Side-chain edits in a minibinder against an LprI-like domain protein

The site on the target, a lysozyme inhibitor LprI-like N-terminal domain-containing protein from Chromobacteriaceae, mixes carboxylates and lysines with nonpolar side chains and exposed backbone. A binder that covers such a surface has to compensate for the water it strips from the polar groups. All structures and changes in binding described here come from computation, not from laboratory measurement.

Target sequence: MMEKIWMAAAAACLSLAAVPAQSAGFNCAYAKLKVEKMICADAELSALDSELAKRFAAIQDETKGIDGDTGKRLDPYGKEQVRWLKEVRNKCEDALCVRDAYKKRLKYFGKLEKDLGL

Starting binder, 93 residues: PEALARVPFINENSPSARAFREVIERHPELAEFFRSIRDLEPFLEDADAGEFAARQLAVLRERYAGVPLSPEEAEALRRQLIRQFILIRALLQ

Each mutant is made from the current lead, initially the starting binder, and compared with it. Edits are always in the binder and carry forward only when a mutant takes the lead.

(1) F9Q is predicted to bind better and becomes the current lead. This loop position keeps its backbone hydrogen bond to target I66, but glutamine lies against I66, whereas phenylalanine rests on target L74. Elsewhere, binder N11 and R78 gain hydrogen bonds to target D61 and the D115 backbone, respectively, so part of the benefit may be indirect.

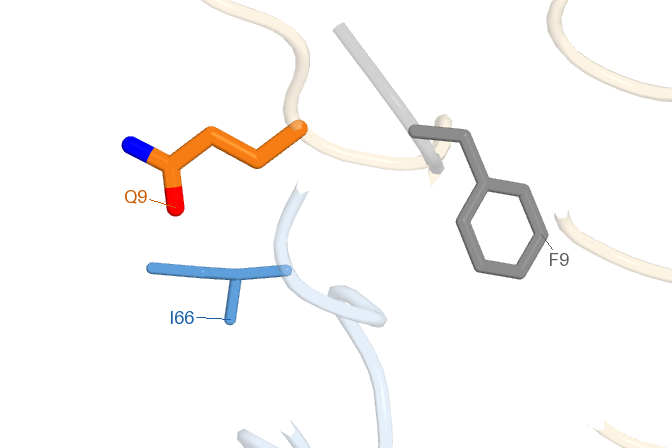
F9Q beside target I66, with the old binder laid onto the new pose, the old side chain gray, the new one orange and the target blue. Each close-up shows one of several predicted models, with close polar atoms joined by dashes; the text counts only contacts that most of the models share.

(2) R79E scores below the current lead. In helix 5, the arginine lies against target L116 and G117 and donates a hydrogen bond to the G117 backbone. Glutamate makes no lasting contact and the binder shifts, plausibly because a carboxylate cannot act as that donor.

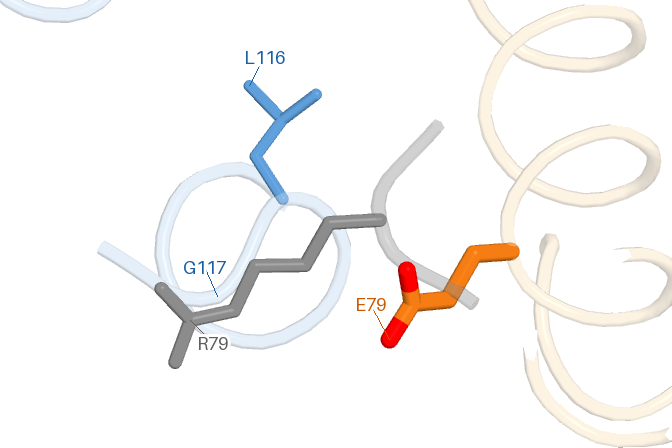
R79E with target L116 and G117.

(3) With R79N/R83W, predicted affinity falls sharply. The edits remove the arginine that reaches target G117 and its helix 5 neighbour, which forms a salt bridge with target E62. The binder can no longer be placed reliably, and either edit could be responsible.

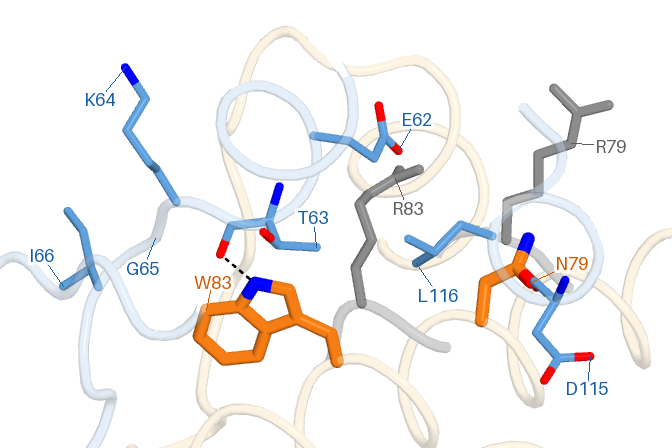
R79N/R83W with target E62 to I66, D115 and L116.

(4) Q9F/Y64F is expected to reduce affinity. The restored phenylalanine keeps the backbone bond to target I66 but lies along target T63, K64 and G65, and the hydrogen bonds gained in mutant 1 disappear. Binder loop position 64 has no persistent target contact with either side chain, so the reversal at position 9 is the likelier cause.

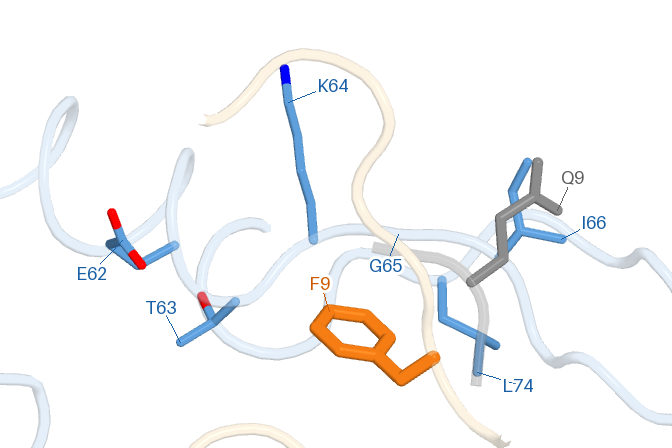
Q9F with target E62 to I66 and L74, the old binder laid onto the new pose.

(5) R79Q/R83A scores far below the current lead. No dependable complex emerges once the arginine contacts with target G117 and E62 are removed. Small replacements fare as poorly as the pair in mutant 3, which points to the missing arginines more than to the bulk of tryptophan.

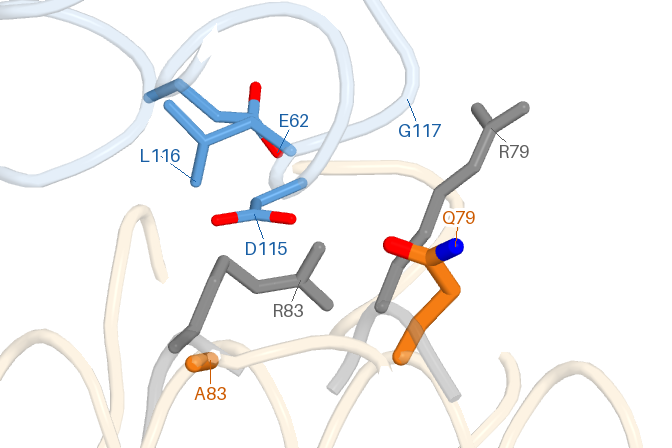
R79Q/R83A with target E62, D115, L116 and G117.

(6) For R38H/L87Q, computed binding goes down. In helix 3, histidine keeps a hydrogen bond to target D69 but gives up the arginine's salt bridges to D67 and D69. In helix 5, glutamine still touches target L74 and trades contact with G65 for a hydrogen bond to the T63 backbone. The cost could lie in lost charge pairing, lost nonpolar surface or both.

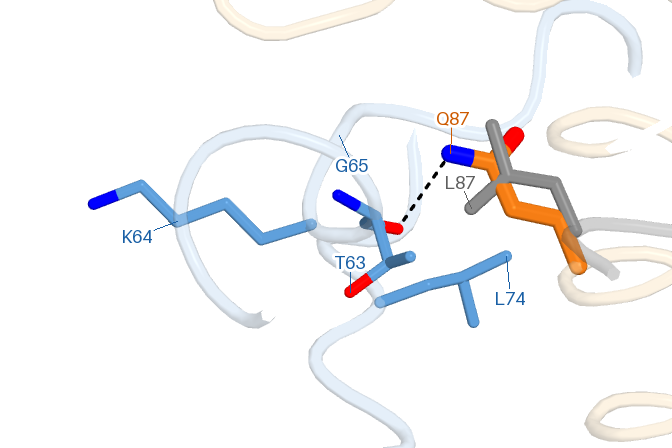
L87Q with target T63, K64, G65 and L74.

(7) R6M/R38M is predicted to bind much worse. In the lead, binder loop residue R6 pairs with target D69, and binder R38 with both D67 and D69. Methionine offers length without charge, and the mutant's placement is uncertain, suggesting that these aspartates need a positive partner.

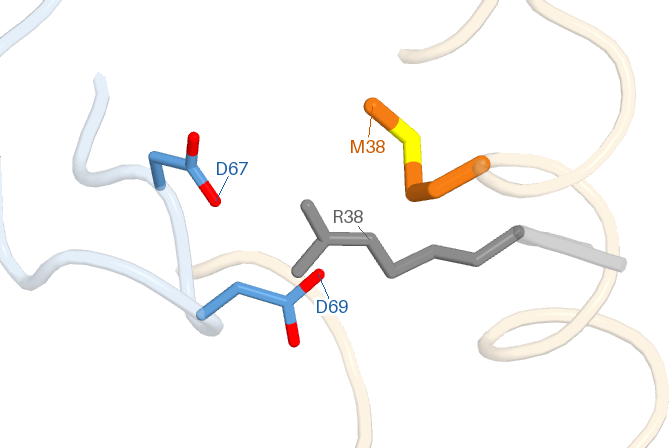
R38M with target D67 and D69.

(8) R83Y sends predicted affinity steeply down. Tyrosine cannot reproduce the salt bridge to target E62, and no well-defined binding mode remains. This edit isolates position 83 and shows that replacing its arginine can be enough to disrupt the modelled complex.

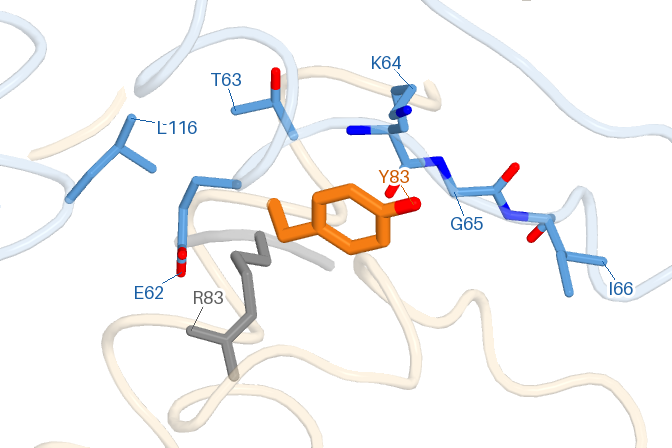
R83Y with target E62 to I66 and L116.

(9) Q9V/S16K is expected to reduce affinity greatly. In the lead, binder Q9 lies against target I66, while S16 in helix 1 only grazes target E62 and L116. A branched valine might distort the loop, or lysine might crowd the interface, but the predicted complex is too uncertain to tell.

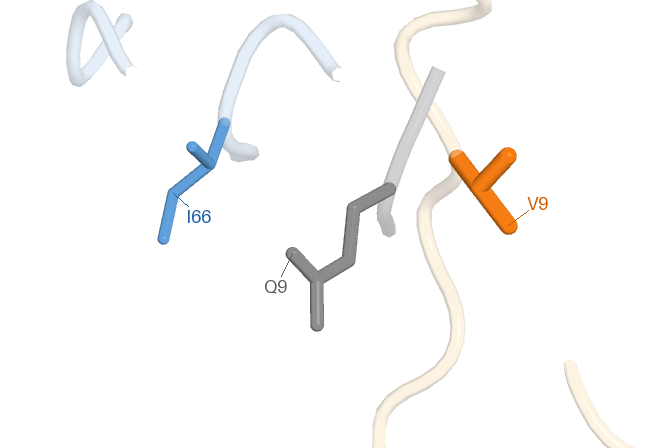
Q9V with target I66, the mutant laid onto the earlier design's pose.

(10) R6Y/R79S scores far below the current lead. The edits take away both the charge that pairs with target D69 and the long side chain that reaches target L116 and G117. The binder has no reliable position, and the two effects cannot be separated.

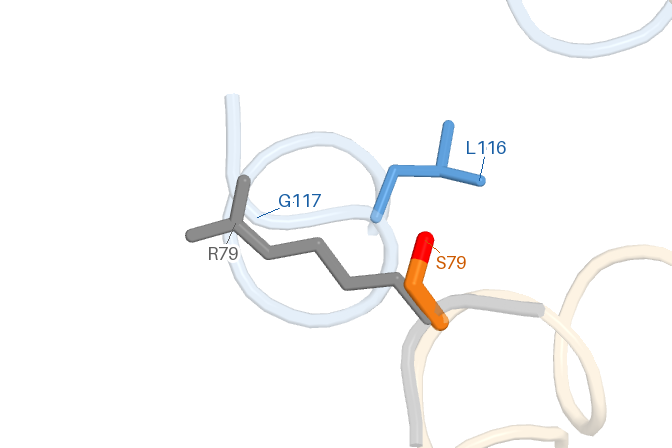
R79S with target L116 and G117.

(11) With R38T/L87E, computed binding drops a long way. Threonine cannot form salt bridges with target D67 and D69, and glutamate puts a charge where leucine covers target G65 and L74. No trustworthy geometry results, though making the binder more negative near these aspartates is a plausible cause.

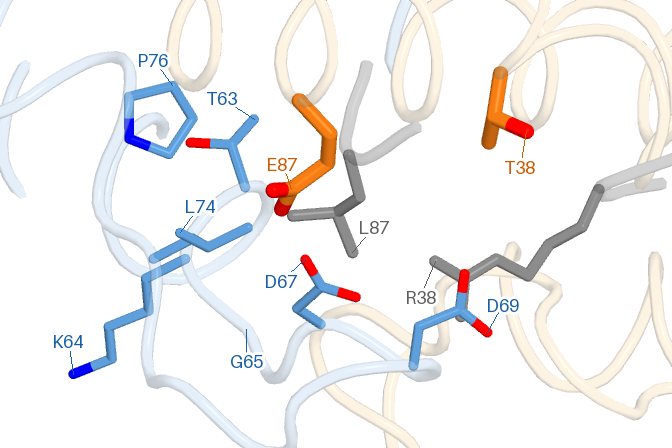
R38T/L87E with target T63 to G65, D67, D69, L74 and P76.

(12) I86M is predicted to bind worse. Isoleucine in helix 5 sits against target T63 and Y77, while methionine keeps Y77 and reaches toward L112 and L116 instead of T63. Binder R78 loses its bond to the target D115 backbone, and binder R79 its contact with L116. The longer side chain may unsettle these neighbours.

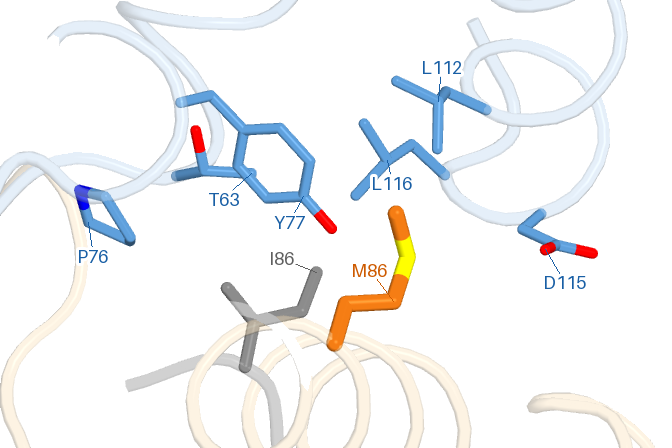
I86M with target T63, P76, Y77, L112, D115 and L116.

(13) For S14K/R83N, predicted affinity falls heavily. Binder loop residue S14 only brushes target D61 and E62, whereas binder R83 forms a salt bridge with E62. The mutant complex is poorly defined. Loss of the arginine would fit mutant 8, although the lysine may also contribute.

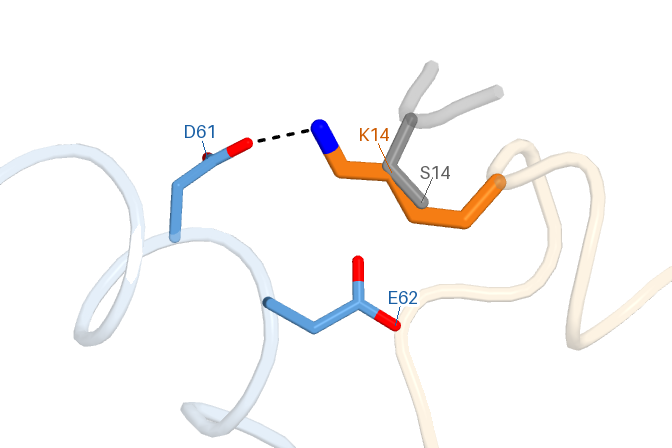
S14K with target D61 and E62.

(14) R79G is expected to reduce affinity severely. Glycine has no side chain to meet target L116 and G117, and the binder finds no convincing placement. Glycine also tends to destabilize helices, which may be why the drop exceeds that for glutamate.

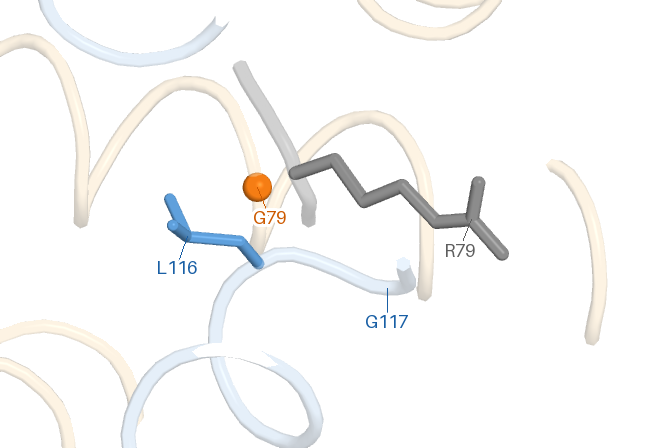
R79G with target L116 and G117.

(15) R79N/L91Y scores much lower than the current lead. Asparagine is probably too short to reach target G117, and tyrosine adds bulk late in helix 5, where leucine meets target D67 and L74. The bound arrangement is unresolved, and since edits at position 79 are costly alone, the effect of tyrosine remains unknown.

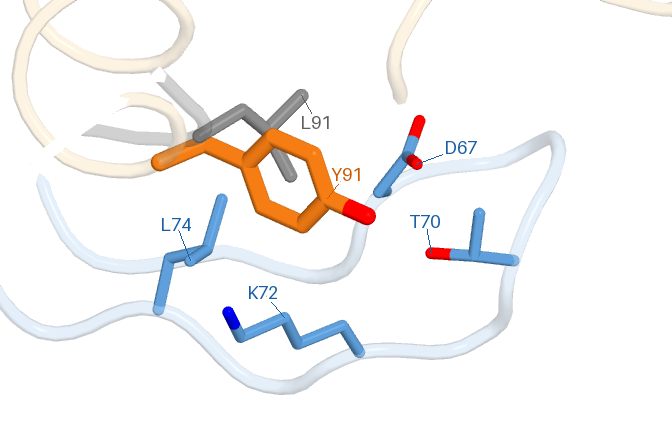
L91Y with target D67, T70, K72 and L74, the mutant laid onto the earlier design's pose.

(16) With R38K/I82A, computed binding goes up, and both edits join F9Q in the current lead. Lysine preserves the salt bridges to target D67 and D69, consistent with charge mattering more here than arginine's shape. Alanine in helix 5 retains little of the isoleucine's contact with target D115 and L116. The contacts do not explain the gain, and neither edit can be credited alone.

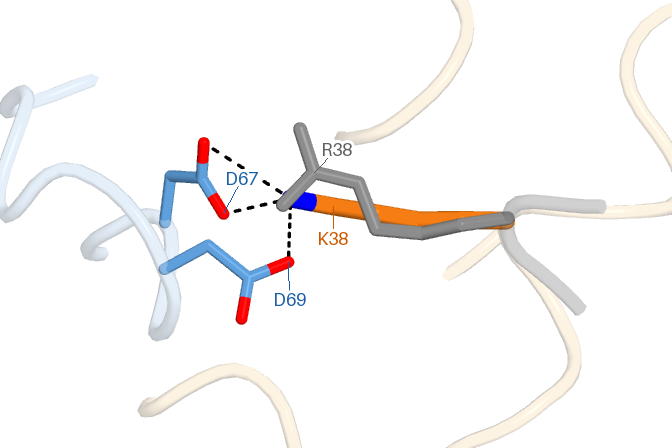
R38K with target D67 and D69.

(17) G50N/R78H is predicted to bind far worse. Histidine in helix 5 loses the arginine's hydrogen bond to the target D115 backbone, while position 50 in helix 4 stays at the fringe of the interface near D115. The salt bridge from binder D48 to target K111 also disappears, and packing along helix 5 rearranges. The lost polar contacts may account for the drop, with either edit contributing.

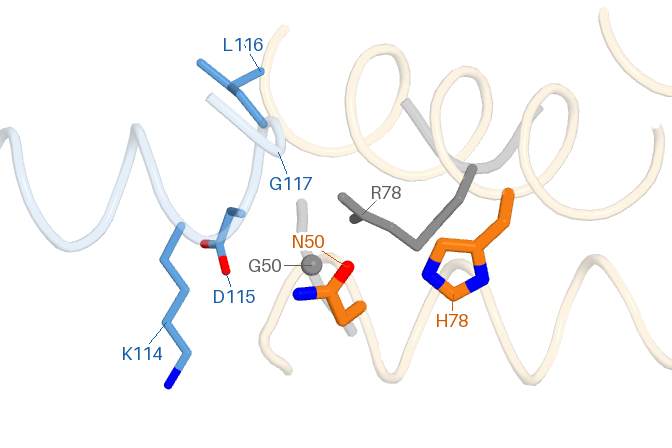
G50N/R78H with target K114 to G117.

(18) I10F/N11R is expected to enhance affinity and takes the lead. Phenylalanine lies against target T63 and G65, where isoleucine makes only glancing contact. Arginine replaces the asparagine's hydrogen bonds to target D61 with a salt bridge, and binder I86 gains contact with target P76. Fuller packing and charge pairing in this loop may both help, but their shares are unknown.

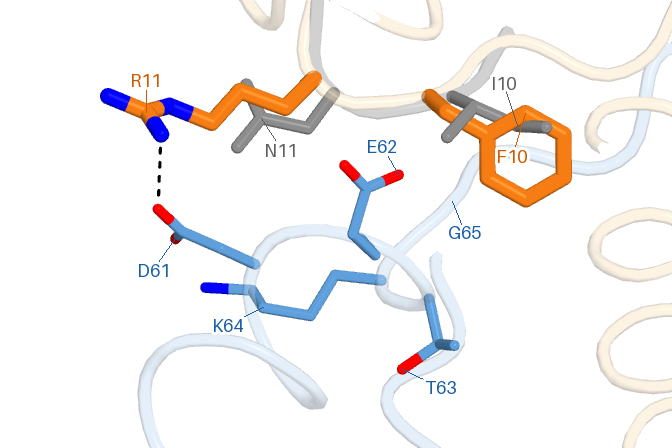
I10F/N11R with target D61 to G65.

The best design overall is mutant 18, which carries F9Q/I10F/N11R/R38K/I82A. It is predicted to bind far better than the starting binder, and its interface is modelled with confidence.

Final sequence: PEALARVPQFRENSPSARAFREVIERHPELAEFFRSIKDLEPFLEDADAGEFAARQLAVLRERYAGVPLSPEEAEALRRQLARQFILIRALLQ

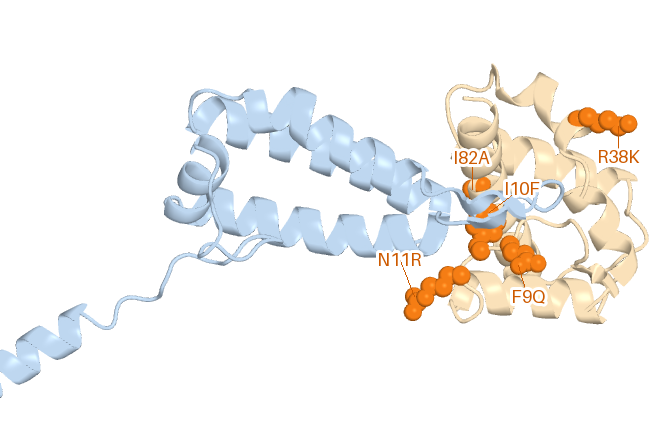
The whole final complex, with the target pale blue, the binder pale orange and the side chains that differ from the start as orange spheres.

Against this target, the predictions favor positive side chains facing the acidic residues: binder R83 at target E62, R11 at D61 and R6 at D69. Lysine or arginine also appears preferable at binder position 38, although its salt bridges are not among the final model's steady contacts. Binder R78 and R79 supply long hydrogen bond donors for the target backbone at D115 and G117. In the binder loop, glutamine is favored over phenylalanine at position 9, whose backbone pairs with target I66, and F10 is favored together with R11.

Nonpolar binder residues I86, L87, A90 and L91 cover the surface around target L74, P76 and Y77, with isoleucine preferred to methionine at position 86. Binder position 82 can be small, at least alongside K38. The predictions argue most directly against replacing binder R79 or R83. On the weaker evidence of paired edits, they also disfavor removing the positive charge at binder positions 6, 38 and 78, or making position 87 polar or acidic.